# Side-chain changes in an antibody Fv against Alba

The target is the archaeal DNA/RNA-binding protein Alba.

Target sequence: MEEENQPEKNQGNKEKNSEKDNVIFVGIKPFMNYVTGVVMQFQNKGQKEVIVSARGKFTSKAIDVVEVARRTFLKEENIKISNIDISSEQFENKEGKRIFVSTIEITLVKE

Starting Fv, with heavy (HC) and light (LC) chains each numbered sequentially: VH: QVQLVQSGAEVKKPGSSVKVSCKASGGTSDDYEFHWVRQAPGQGLEWIGRIFVPDGEINYNQKFKGRATITADKSTSTAYMELSSLRSEDTAVYYCARFDYMVMGVSIYWGQGTLVTVSS VL: QIQLTQSPSSLSASVGDRVTITCSASSSIIKLYWYQQKPGKAPKAWIYYATKLQSGVPSRFSGSGSGTDYTLTISSLQPEDFATYYCQQGQDPPYTFGGGTKVEIK

Predicted structure:
């Protein structure tokens, strides 16, 4: 089983982004770990905005996490998808080869 | 269907260590983890720790203050738990449990238990 | 650390009775498990994610609840249901257990 390949992602700003604790990076962990993480951000931590982020093979998993969390566990919380940012990142693999990896960031807001 | 077989009962002296094994057979999920749980005579269940096998992430109950060491061998489907600096209150049945994850479900299997007796 | 409080610690009931046991969490959770354990035996998985029956569990068992309050119900108690039932949370480590509820058949 390969190492979880979930890169840490800055919100395009420097270290002083006060919203860093509201990001769920979807990776190799069990599906429901991410679903419950999103739910707890809204219910236990009282967040008004949660960002679900993923790279490469985890991008479709992130979409599923968002939809299950929103429609099944948070249906009475009036959670909306405010933004979906689809992009790519370039990095160098272990062999020194330049590769591109698709990215998705899905922003959930409580209204 | 997953079957978990644990190593046999052990009698240990205070201050020594014990290493319990848990071998899984069957199982179709690639997303699985092993938990270790103990039960002192007449008492409830106490969580010791777990290892998520795909990435090797481990969590321990702080009660064991670095005395417990959990490992897994993916090639043999075997998990291990070592408990050091044994005390009489460590006398218990030690169980392994395996969580096999599906997308929205989990199947949980338990080993038969390993009695560890720490004689003073 | 999330504390789980089971109630009652023991109960005695007749065959055919509806039995309800509770598990109360110190903070909100989603991943709540129930186990059945008979004397001298390993626990058996019974319910996962609060409401889902493990394979082979009779339909007279059900789980319900959300947030902090969870319930295991046996709609019509049978002699083979004599056991201790434990809840466990899988939300945040340490993944604590409740103290157990011993169900005895009169």
């Amino acid at each position: 089983m390969e190492e979880e390949n979930q890169p840490e992602k800055n919100q395009g700003n420097k270290e002083k982004n006060s919203e860093k604790d509201n990001v769920i990076f979807v990776g190799i962990k069990p599906f429901m770990n991410y679903v419950t993480g999103v739910v707890m951000q809204f219910q236990n931590k009282g967040q008004k905005e949660v960002i679900v982020s993923a790279r490469g093979k985890f991008t479709s998993k992130a979409i599923d996490v968002v939809e299950v969390a929103r429609r099944t566990f948070l249906k009475e919380e009036n959670i909306k998808i405010s933004n979906i940012d689809i992009s790519s990142e370039q990095f160098e693999n272990k062999e020194g080869k330049r590769i591109f990896v698709s990215t998705i960031e899905i922003t959930l807001v409580k209204e | 269907q997953v079957q978990l077989v644990q190593s046999g009962a052990e009698v240990k002296k205070p201050g020594s260590s014990v290493k319990v094994s848990c071998k899984a057979s069957g199982g179709t999920s690639d997303d699985y983890e092993f938990h270790w749980v103990r039960q002192a005579p007449g008492q409830g269940l106490e969580w010791i720790g777990r290892i998520f096998v795909p990435d090797g992430e481990i969590n321990y109950n702080q009660k064991f203050k670095g005395r417990a060491t959990i490992t897994a061998d993916k090639s043999t489907s075997t998990a291990y738990m070592e408990l050091s600096s044994l005390r009489s209150e460590d006398t218990a049945v030690y169980y392994c449990a395996r969580f096999d994850y599906m997308v929205m479900g989990v199947s949980i299997y338990w080993g038969q238990g390993t009695l560890v007796t720490v004689s003073s | 650390q999330i504390q789980l409080t089971q109630s009652p610690s023991s109960l005695s009931a007749s065959v055919g009775d509806r039995v309800t046991i509770t598990c109360s969490a110190s903070s909100s959770i989603i991943k709540l498990y129930w186990y059945q354990q008979k004397p001298g035996k390993a626990p058996k998985a019974w319910i996962y994610y609060a409401t889902k029956l493990q394979s082979g569990v009779p339909s007279r068992f059900s789980g319900s609840g959300s947030g902090t309050d969870y319930t295991l119900t046996i709609s019509s108690l049978q002699p083979e249901d004599f056991a201790t039932y434990y809840c466990q949370q899988g939300q945040d480590p340490p993944y604590t257990f409740g103290g157990g509820t011993k169900v005895e058949i009169k």

Nothing here has been measured at the bench: the structures and all effects on binding are a model's predictions.

## Variant 1

HC aspartate 31 goes to glutamate and HC phenylalanine 52 to aspartate. Asp31 has no lasting contact with Alba, while the Phe52 ring lies against the target loop of Ile28, Lys29 and Pro30.

Predicted binding is far weaker, and the starting design remains the template, the sequence on which further changes are made. The model cannot place this variant reliably. Exchanging a broad nonpolar ring for a small carboxylate is probably the costlier change.

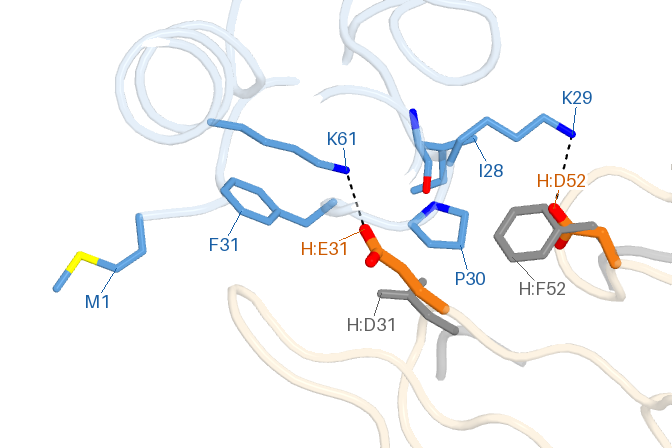
HC phenylalanine 52 to aspartate and aspartate 31 to glutamate, with old side chains gray, new ones orange, and target residues including Ile28, Lys29, Pro30 and Lys61 blue. In every panel, a dashed line is a polar contact in that particular model; the text follows the consensus of the predictions, so the two can differ.

## Variant 2

The changes are HC glutamate 57 to tyrosine, HC tyrosine 101 to isoleucine and LC glutamine 91 to leucine. Glu57 forms a salt bridge with target Lys29, Tyr101 rests on target Pro30, and Gln91 hydrogen-bonds to target Thr36 while touching Met40.

The calculation strongly disfavors the set, and it is dropped. No dependable complex emerges, but the new side chains can reproduce neither the salt bridge nor glutamine's hydrogen bond, which may account for the loss.

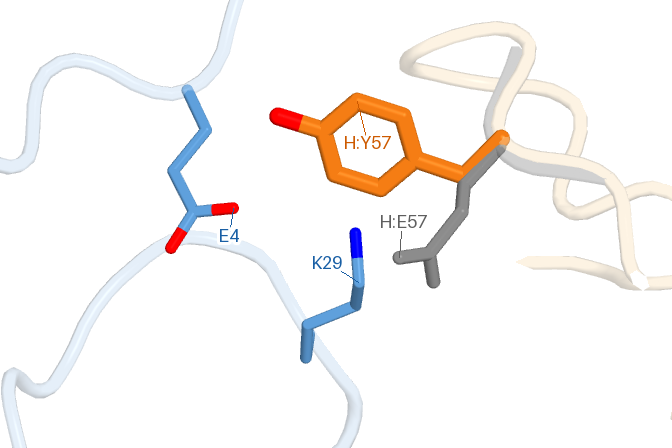
HC glutamate 57 to tyrosine, overlaid on the template's pose near target Glu4 and Lys29.

## Variant 3

This variant takes HC proline 54 to glycine, HC valine 103 to asparagine and LC lysine 31 to leucine. Pro54 touches target Ile28, Val103 touches target Phe31, and Lys31 lies along target Thr36 and hydrogen-bonds to Asn33.

It is expected to be a stronger binder and becomes the template. LC Leu31 settles against target Met32, Thr36 and Phe73, whereas HC Gly54 only grazes Ile28 and HC Asn103 has no regular partner. The Fv shifts: HC Asp31 gains a salt bridge to target Lys61, and HC Tyr101 moves from target Pro30 to Phe31 and Met32. HC Asp55 leaves target Ile28, and LC Ser28 loses its backbone hydrogen bond to target Asn44. Leucine's fit to a largely hydrophobic patch is a plausible reason for the gain, though the HC changes may contribute.

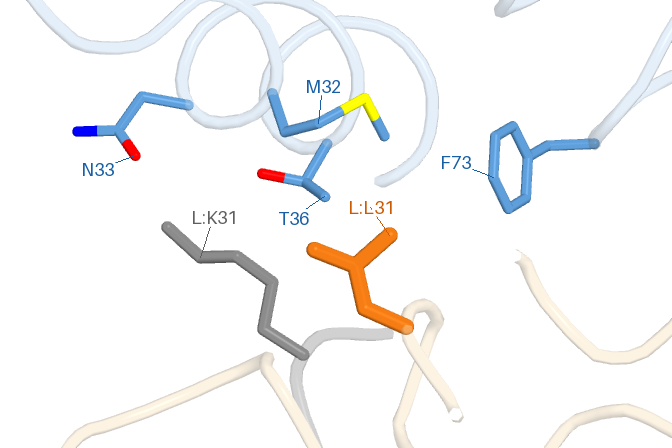
LC lysine 31 to leucine among target Met32, Asn33, Thr36 and Phe73.

## Variant 4

LC tyrosine 49 to asparagine is paired with LC glutamine 91 to phenylalanine. Tyr49 now covers target Met32, Thr72 and Phe73, and Gln91 just brushes target Thr36 and Met40.

The pair is predicted to be very harmful, so the template stands. With no trustworthy pose, we can only infer that asparagine is too small and polar for that patch, or that phenylalanine crowds the target helix.

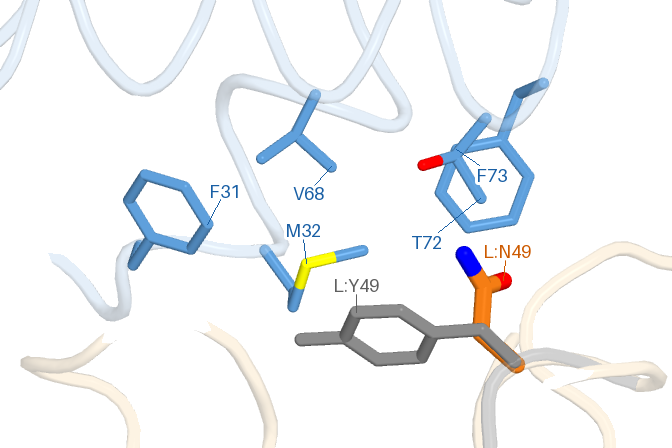
LC tyrosine 49 to asparagine, overlaid on the template's pose beside target Met32, Thr72 and Phe73.

## Variant 5

Three HC positions change: serine 29 to valine, methionine 102 to aspartate and glycine 105 to alanine. None is in sustained contact with Alba.

Predicted binding is about the same, and the template is kept. The new side chains also stay clear of the target. HC Asp31 loses its bridge to target Lys61 and HC Met104 its contact with target Asp64, which suggests that neither interaction matters much.

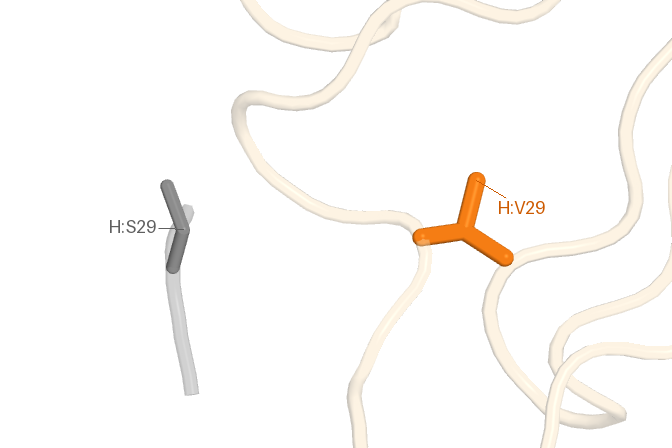
HC serine 29 to valine, with no target residue near enough to draw.

## Variant 6

Here we have HC methionine 104 to lysine, LC isoleucine 30 to tyrosine and LC tyrosine 49 to tryptophan. Met104 lies along target Asp64, Glu67 and Val68. Ile30 sits against target Thr36, Val39 and Phe73, and Tyr49 against target Met32, Thr72 and Phe73.

This is expected to be a much weaker binder and is set aside. Its placement on Alba is uncertain. Two enlarged side chains may overfill the space around target Phe73, and the lysine could be repelled by target Arg71 despite the acids nearby.

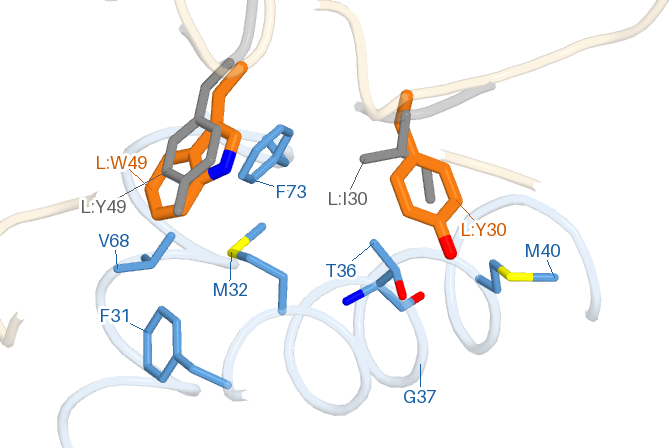
LC tyrosine 49 to tryptophan and isoleucine 30 to tyrosine, overlaid on the template's pose near target Met32, Thr36, Met40 and Phe73.

## Variant 7

HC aspartate 55 changes to alanine and HC glutamate 57 to aspartate. Asp55 holds a salt bridge to target Lys29, which Glu57 only just reaches in this template.

The changes are expected to hurt and are not kept. Ala55 touches target Ile28, while Asp57 merely skims Lys29 and Pro30. The likely cost is leaving the lysine without a close acidic partner.

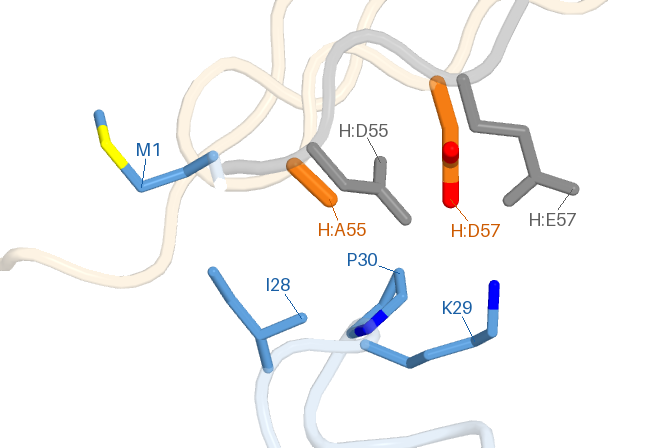
HC aspartate 55 to alanine and glutamate 57 to aspartate beside target Ile28, Lys29 and Pro30.

## Variant 8

This one combines HC aspartate 31 to tryptophan, LC isoleucine 30 to leucine and LC tyrosine 49 to arginine. Asp31 pairs with target Lys61, while Ile30 and Tyr49 share the surface around target Phe73.

The variant is heavily disfavored by the calculation, leaving the template unchanged. The Fv docks differently, with HC Trp31 hydrogen-bonded to target Asp64 and lying over Glu67 and Val68. LC Leu30 keeps target Thr36 and Val39 but loses Phe73. LC Arg49 leans on that ring and hydrogen-bonds to target Gln43 and the Phe73 backbone. These new bonds apparently cannot make up for the original nonpolar fit.

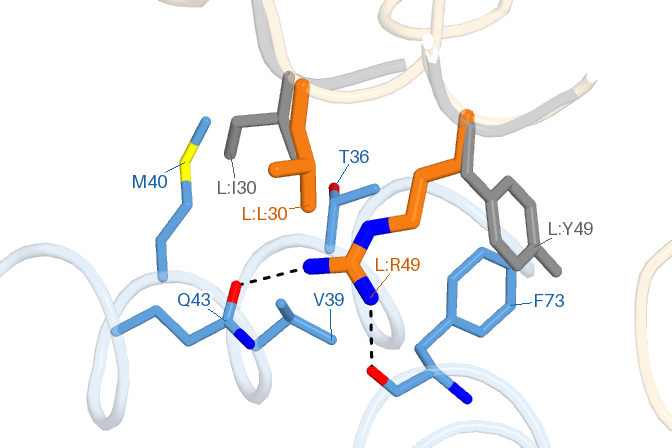
LC tyrosine 49 to arginine and isoleucine 30 to leucine, in the variant's pose with target Thr36, Val39, Gln43 and Phe73.

## Variant 9

In the HC, glutamate 33 goes to glutamine, phenylalanine 52 to asparagine and methionine 104 to phenylalanine. Glu33 grazes target Pro30, Phe52 covers target Lys29 and Pro30, and Met104 spans target Asp64, Glu67 and Val68.

Predicted binding is weaker, and nothing is carried forward. Gln33 behaves much as before, but Asn52 retains only Pro30 and Phe104 only Val68. The salt bridges to target Lys29 and Lys61 disappear, as does the contact of HC Tyr101 with target Phe31. Removing the ring at HC 52 may loosen the hold on the whole loop.

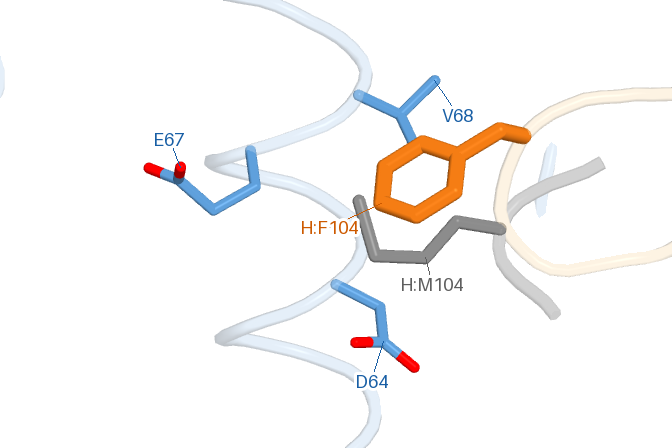
HC methionine 104 to phenylalanine beside target Asp64, Glu67 and Val68.

## Variant 10

The changes cluster in the second HC binding loop: arginine 50 to histidine, phenylalanine 52 to methionine and glycine 54 to tyrosine. Arg50 and Gly54 lightly touch target Pro30 and Ile28 respectively, with Phe52 against Lys29 and Pro30.

Together they are expected to hurt badly, and the template stays. The model finds no convincing pose. Flexible methionine may be a poor substitute for a flat ring, and tyrosine may not fit where glycine sits.

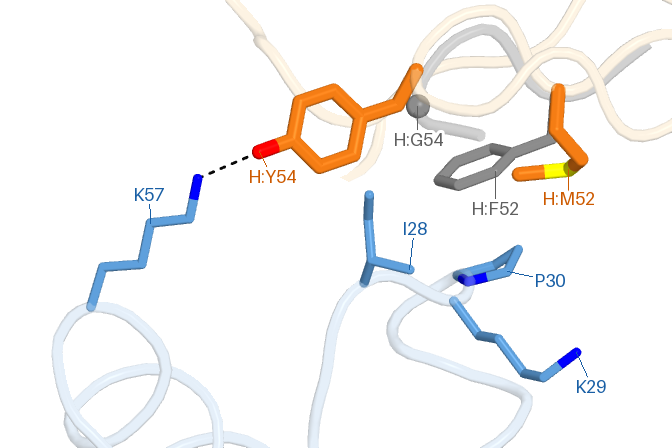
HC phenylalanine 52 to methionine and glycine 54 to tyrosine near target Ile28, Lys29, Pro30 and Lys57.

## Variant 11

HC glutamate 57 to glutamine comes with HC tyrosine 101 to methionine and LC leucine 31 to valine. Glu57 is at the fringe of target Lys29, Tyr101 contacts target Phe31 and Met32, and Leu31 meets target Met32, Thr36 and Phe73.

The combination is predicted to be harmful and is discarded. HC Met101 keeps only Met32, LC Val31 scarcely reaches Met32 and Thr36, and HC Gln57 brushes target Pro30. HC Asp55 trades its Lys29 bridge for contact with target Ile28. Valine seems too short for the patch, though the lost charge pairing could matter as much.

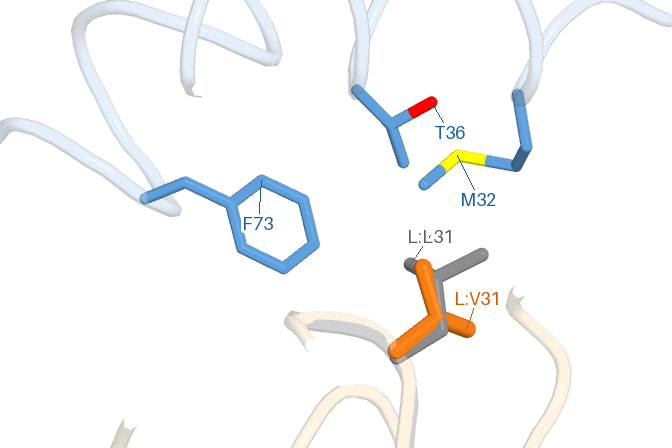
LC leucine 31 to valine facing target Met32, Thr36 and Phe73.

## Variant 12

This variant changes HC aspartate 31 to tryptophan, HC arginine 50 to leucine and LC glutamine 91 to histidine. Asp31 bridges to target Lys61. Arg50 has glancing contact with target Pro30, as Gln91 does with target Thr36 and Met40.

It is expected to be a weaker binder and does not replace the template. The docking changes, with Trp31 again hydrogen-bonded to target Asp64 and covering Glu67 and Val68. His91 presses on Thr36 and Met40, and Leu50 has no steady partner. Both variants containing this tryptophan reorient, so it may draw the Fv into a less favorable arrangement.

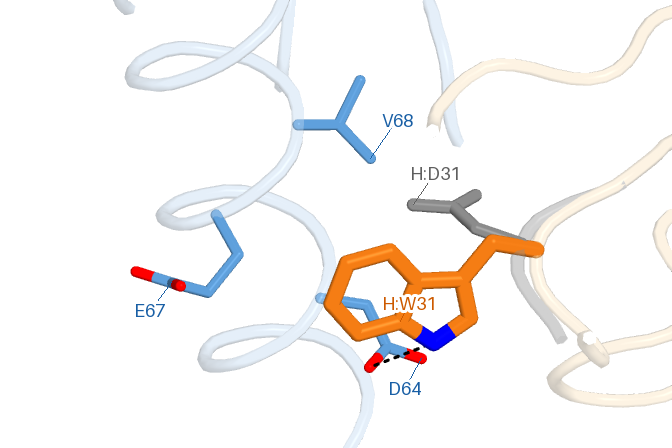
HC aspartate 31 to tryptophan, in the variant's pose with target Asp64, Glu67 and Val68.

## Variant 13

HC phenylalanine 52 goes to tyrosine and HC methionine 104 to glutamate. Phe52 rests on target Lys29 and Pro30, and Met104 on target Asp64, Glu67 and Val68.

Predicted binding is far stronger, and this becomes the template. Tyr52 preserves the ring contacts and adds a hydrogen bond to the backbone of target Ile28. Glu104 stays against Val68 and forms a salt bridge with target Arg71. HC Asp55 regains target Ile28, HC Tyr101 returns from target Phe31 and Met32 to Pro30, and LC Gln91 recovers its hydrogen bond to target Thr36, while the bridge to target Lys61 goes. Each change seems to add a polar partner while retaining nonpolar contact, but their shares cannot be separated.

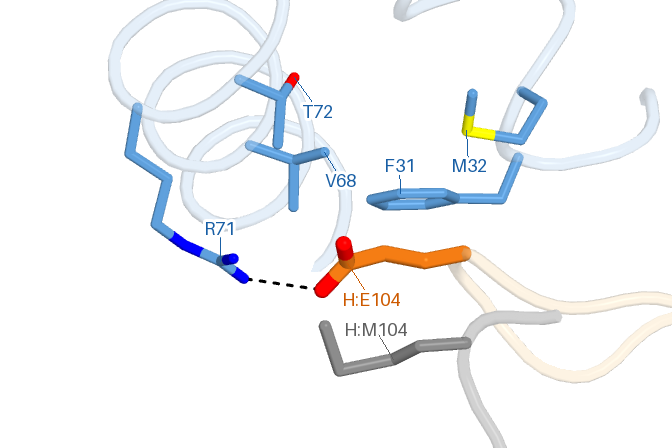
HC methionine 104 to glutamate, in the variant's pose with target Phe31, Met32, Val68, Arg71 and Thr72.

## Variant 14

The HC changes are serine 29 to valine, tyrosine 52 to phenylalanine and asparagine 103 to valine. Ser29 is off the interface, Tyr52 holds the target loop from Ile28 to Pro30, and Asn103 skims target Phe31, Met32 and Asp64.

The calculation disfavors this variant, so the template is retained. Val29 remains uninvolved, and Phe52 covers Lys29 and Pro30 without the bond to Ile28. Val103 gains target Asp64 and Val68 and a backbone hydrogen bond to Arg71, but HC Glu104 loses Val68 and LC Gln91 its bond to target Thr36. The tyrosine hydroxyl probably matters, although valine could also be displacing Glu104.

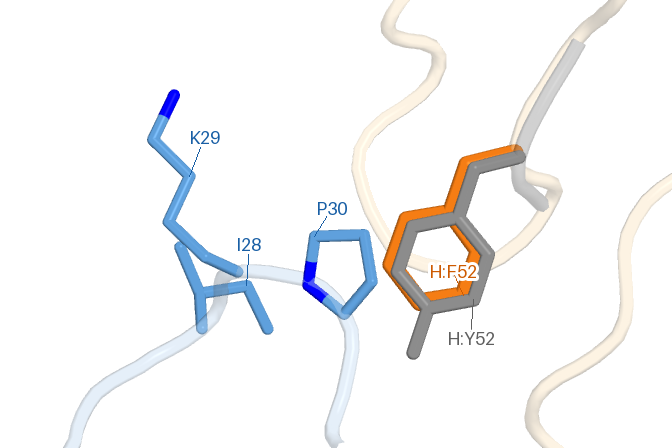
HC tyrosine 52 to phenylalanine, in the variant's pose with target Ile28, Lys29 and Pro30.

## Variant 15

HC tyrosine 52 to lysine is joined by HC tyrosine 101 to leucine and LC isoleucine 30 to proline. Both tyrosines touch target Pro30, with Tyr52 also engaging Ile28 and Lys29. Ile30 nestles among target Thr36, Val39, Met40 and Phe73.

The set is predicted to be severely harmful and is dropped. In a shifted pose, Lys52 hardly reaches Pro30, Leu101 disengages and LC Pro30 loses target Val39. Both salt bridges to target Lys29 break, perhaps because the new lysine competes for the neighboring HC acids. Extra LC contacts with target Met40, Thr72 and Phe73 do not appear to compensate.

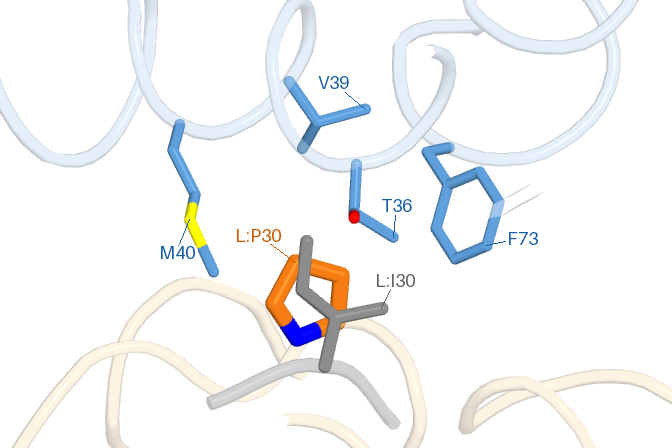
LC isoleucine 30 to proline among target Thr36, Val39, Met40 and Phe73.

## Variant 16

Within the HC, tyrosine 52 changes to asparagine, glycine 54 to alanine and tyrosine 101 to glycine. All face the target loop: Tyr52 along Ile28 to Pro30, Gly54 faintly at Ile28, and Tyr101 at Pro30.

A far weaker binder is expected, and the template holds. There is no reliable complex to inspect, but removing both rings presumably leaves little to support target Pro30.

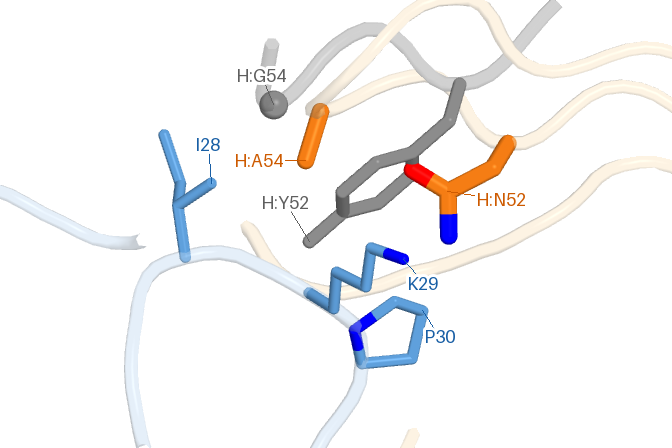
HC tyrosine 52 to asparagine and glycine 54 to alanine beside target Ile28, Lys29 and Pro30.

## Variant 17

HC glutamate 104 goes to methionine and LC isoleucine 29 to valine. Glu104 touches target Val68 and pairs with Arg71, while Ile29 only grazes target Met40.

Predicted binding is much weaker, and neither change is kept. Met104 returns to target Asp64, Glu67 and Val68, and Val29 makes no lasting contact. The target loop is held less well too, as HC Asp55 leaves Ile28, HC Glu57 loses its Lys29 bridge and HC Tyr101 leaves Pro30, although the LC picks up target Thr72 and Phe73. Losing the Arg71 bridge is the likeliest cause, but the valine cannot be excluded.

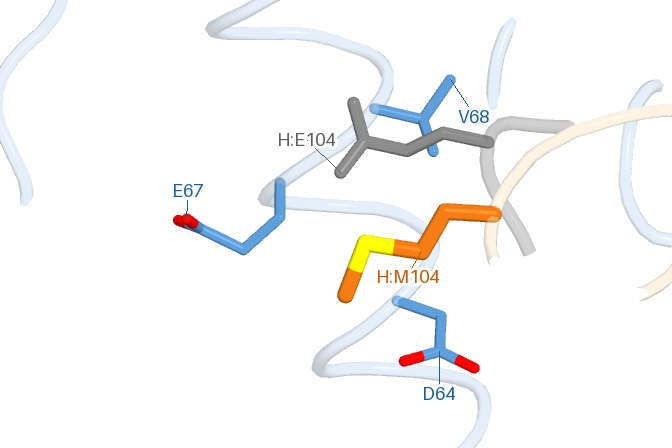
HC glutamate 104 to methionine, in the variant's pose with target Asp64, Glu67 and Val68.

## What Alba wants from a binder

The best design is variant 13, expected to be a far stronger binder than the start. It carries HC Tyr52, Gly54, Asn103 and Glu104 together with LC Leu31, and its interface is modelled with confidence.

Final sequence: VH: QVQLVQSGAEVKKPGSSVKVSCKASGGTSDDYEFHWVRQAPGQGLEWIGRIYVGDGEINYNQKFKGRATITADKSTSTAYMELSSLRSEDTAVYYCARFDYMNEGVSIYWGQGTLVTVSS VL: QIQLTQSPSSLSASVGDRVTITCSASSSIILLYWYQQKPGKAPKAWIYYATKLQSGVPSRFSGSGSGTDYTLTISSLQPEDFATYYCQQGQDPPYTFGGGTKVEIK

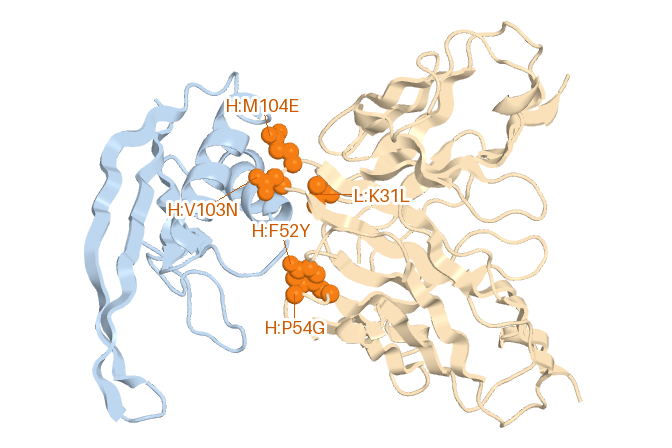
The final complex, with the target pale blue, the binder pale orange and side chains that differ from the start as orange spheres.

At the target loop of Ile28, Lys29 and Pro30, the predictions favor aromatic rings backed by acids. Tyrosine suits HC 52, where it covers the loop and hydrogen-bonds to its backbone. HC Tyr101 supports the proline, and HC Asp55 and Glu57 pair with the lysine. On the helix bearing target Val68 and Arg71, they favor glutamate at HC 104, which can lie against the first and pair with the second.

Across target Met32, Thr36, Val39, Met40 and Phe73, they favor a mostly hydrophobic LC surface: isoleucine at 30, leucine at 31 and tyrosine at 49, with LC Gln91 supplying a hydrogen bond to the threonine.

The predictions disfavor variants that remove the rings at HC 52 or 101, neutralize the acids facing target Lys29 or Arg71, put tryptophan at HC 31, or reshape those LC side chains. Because every variant combines changes, these preferences for individual positions remain inferences.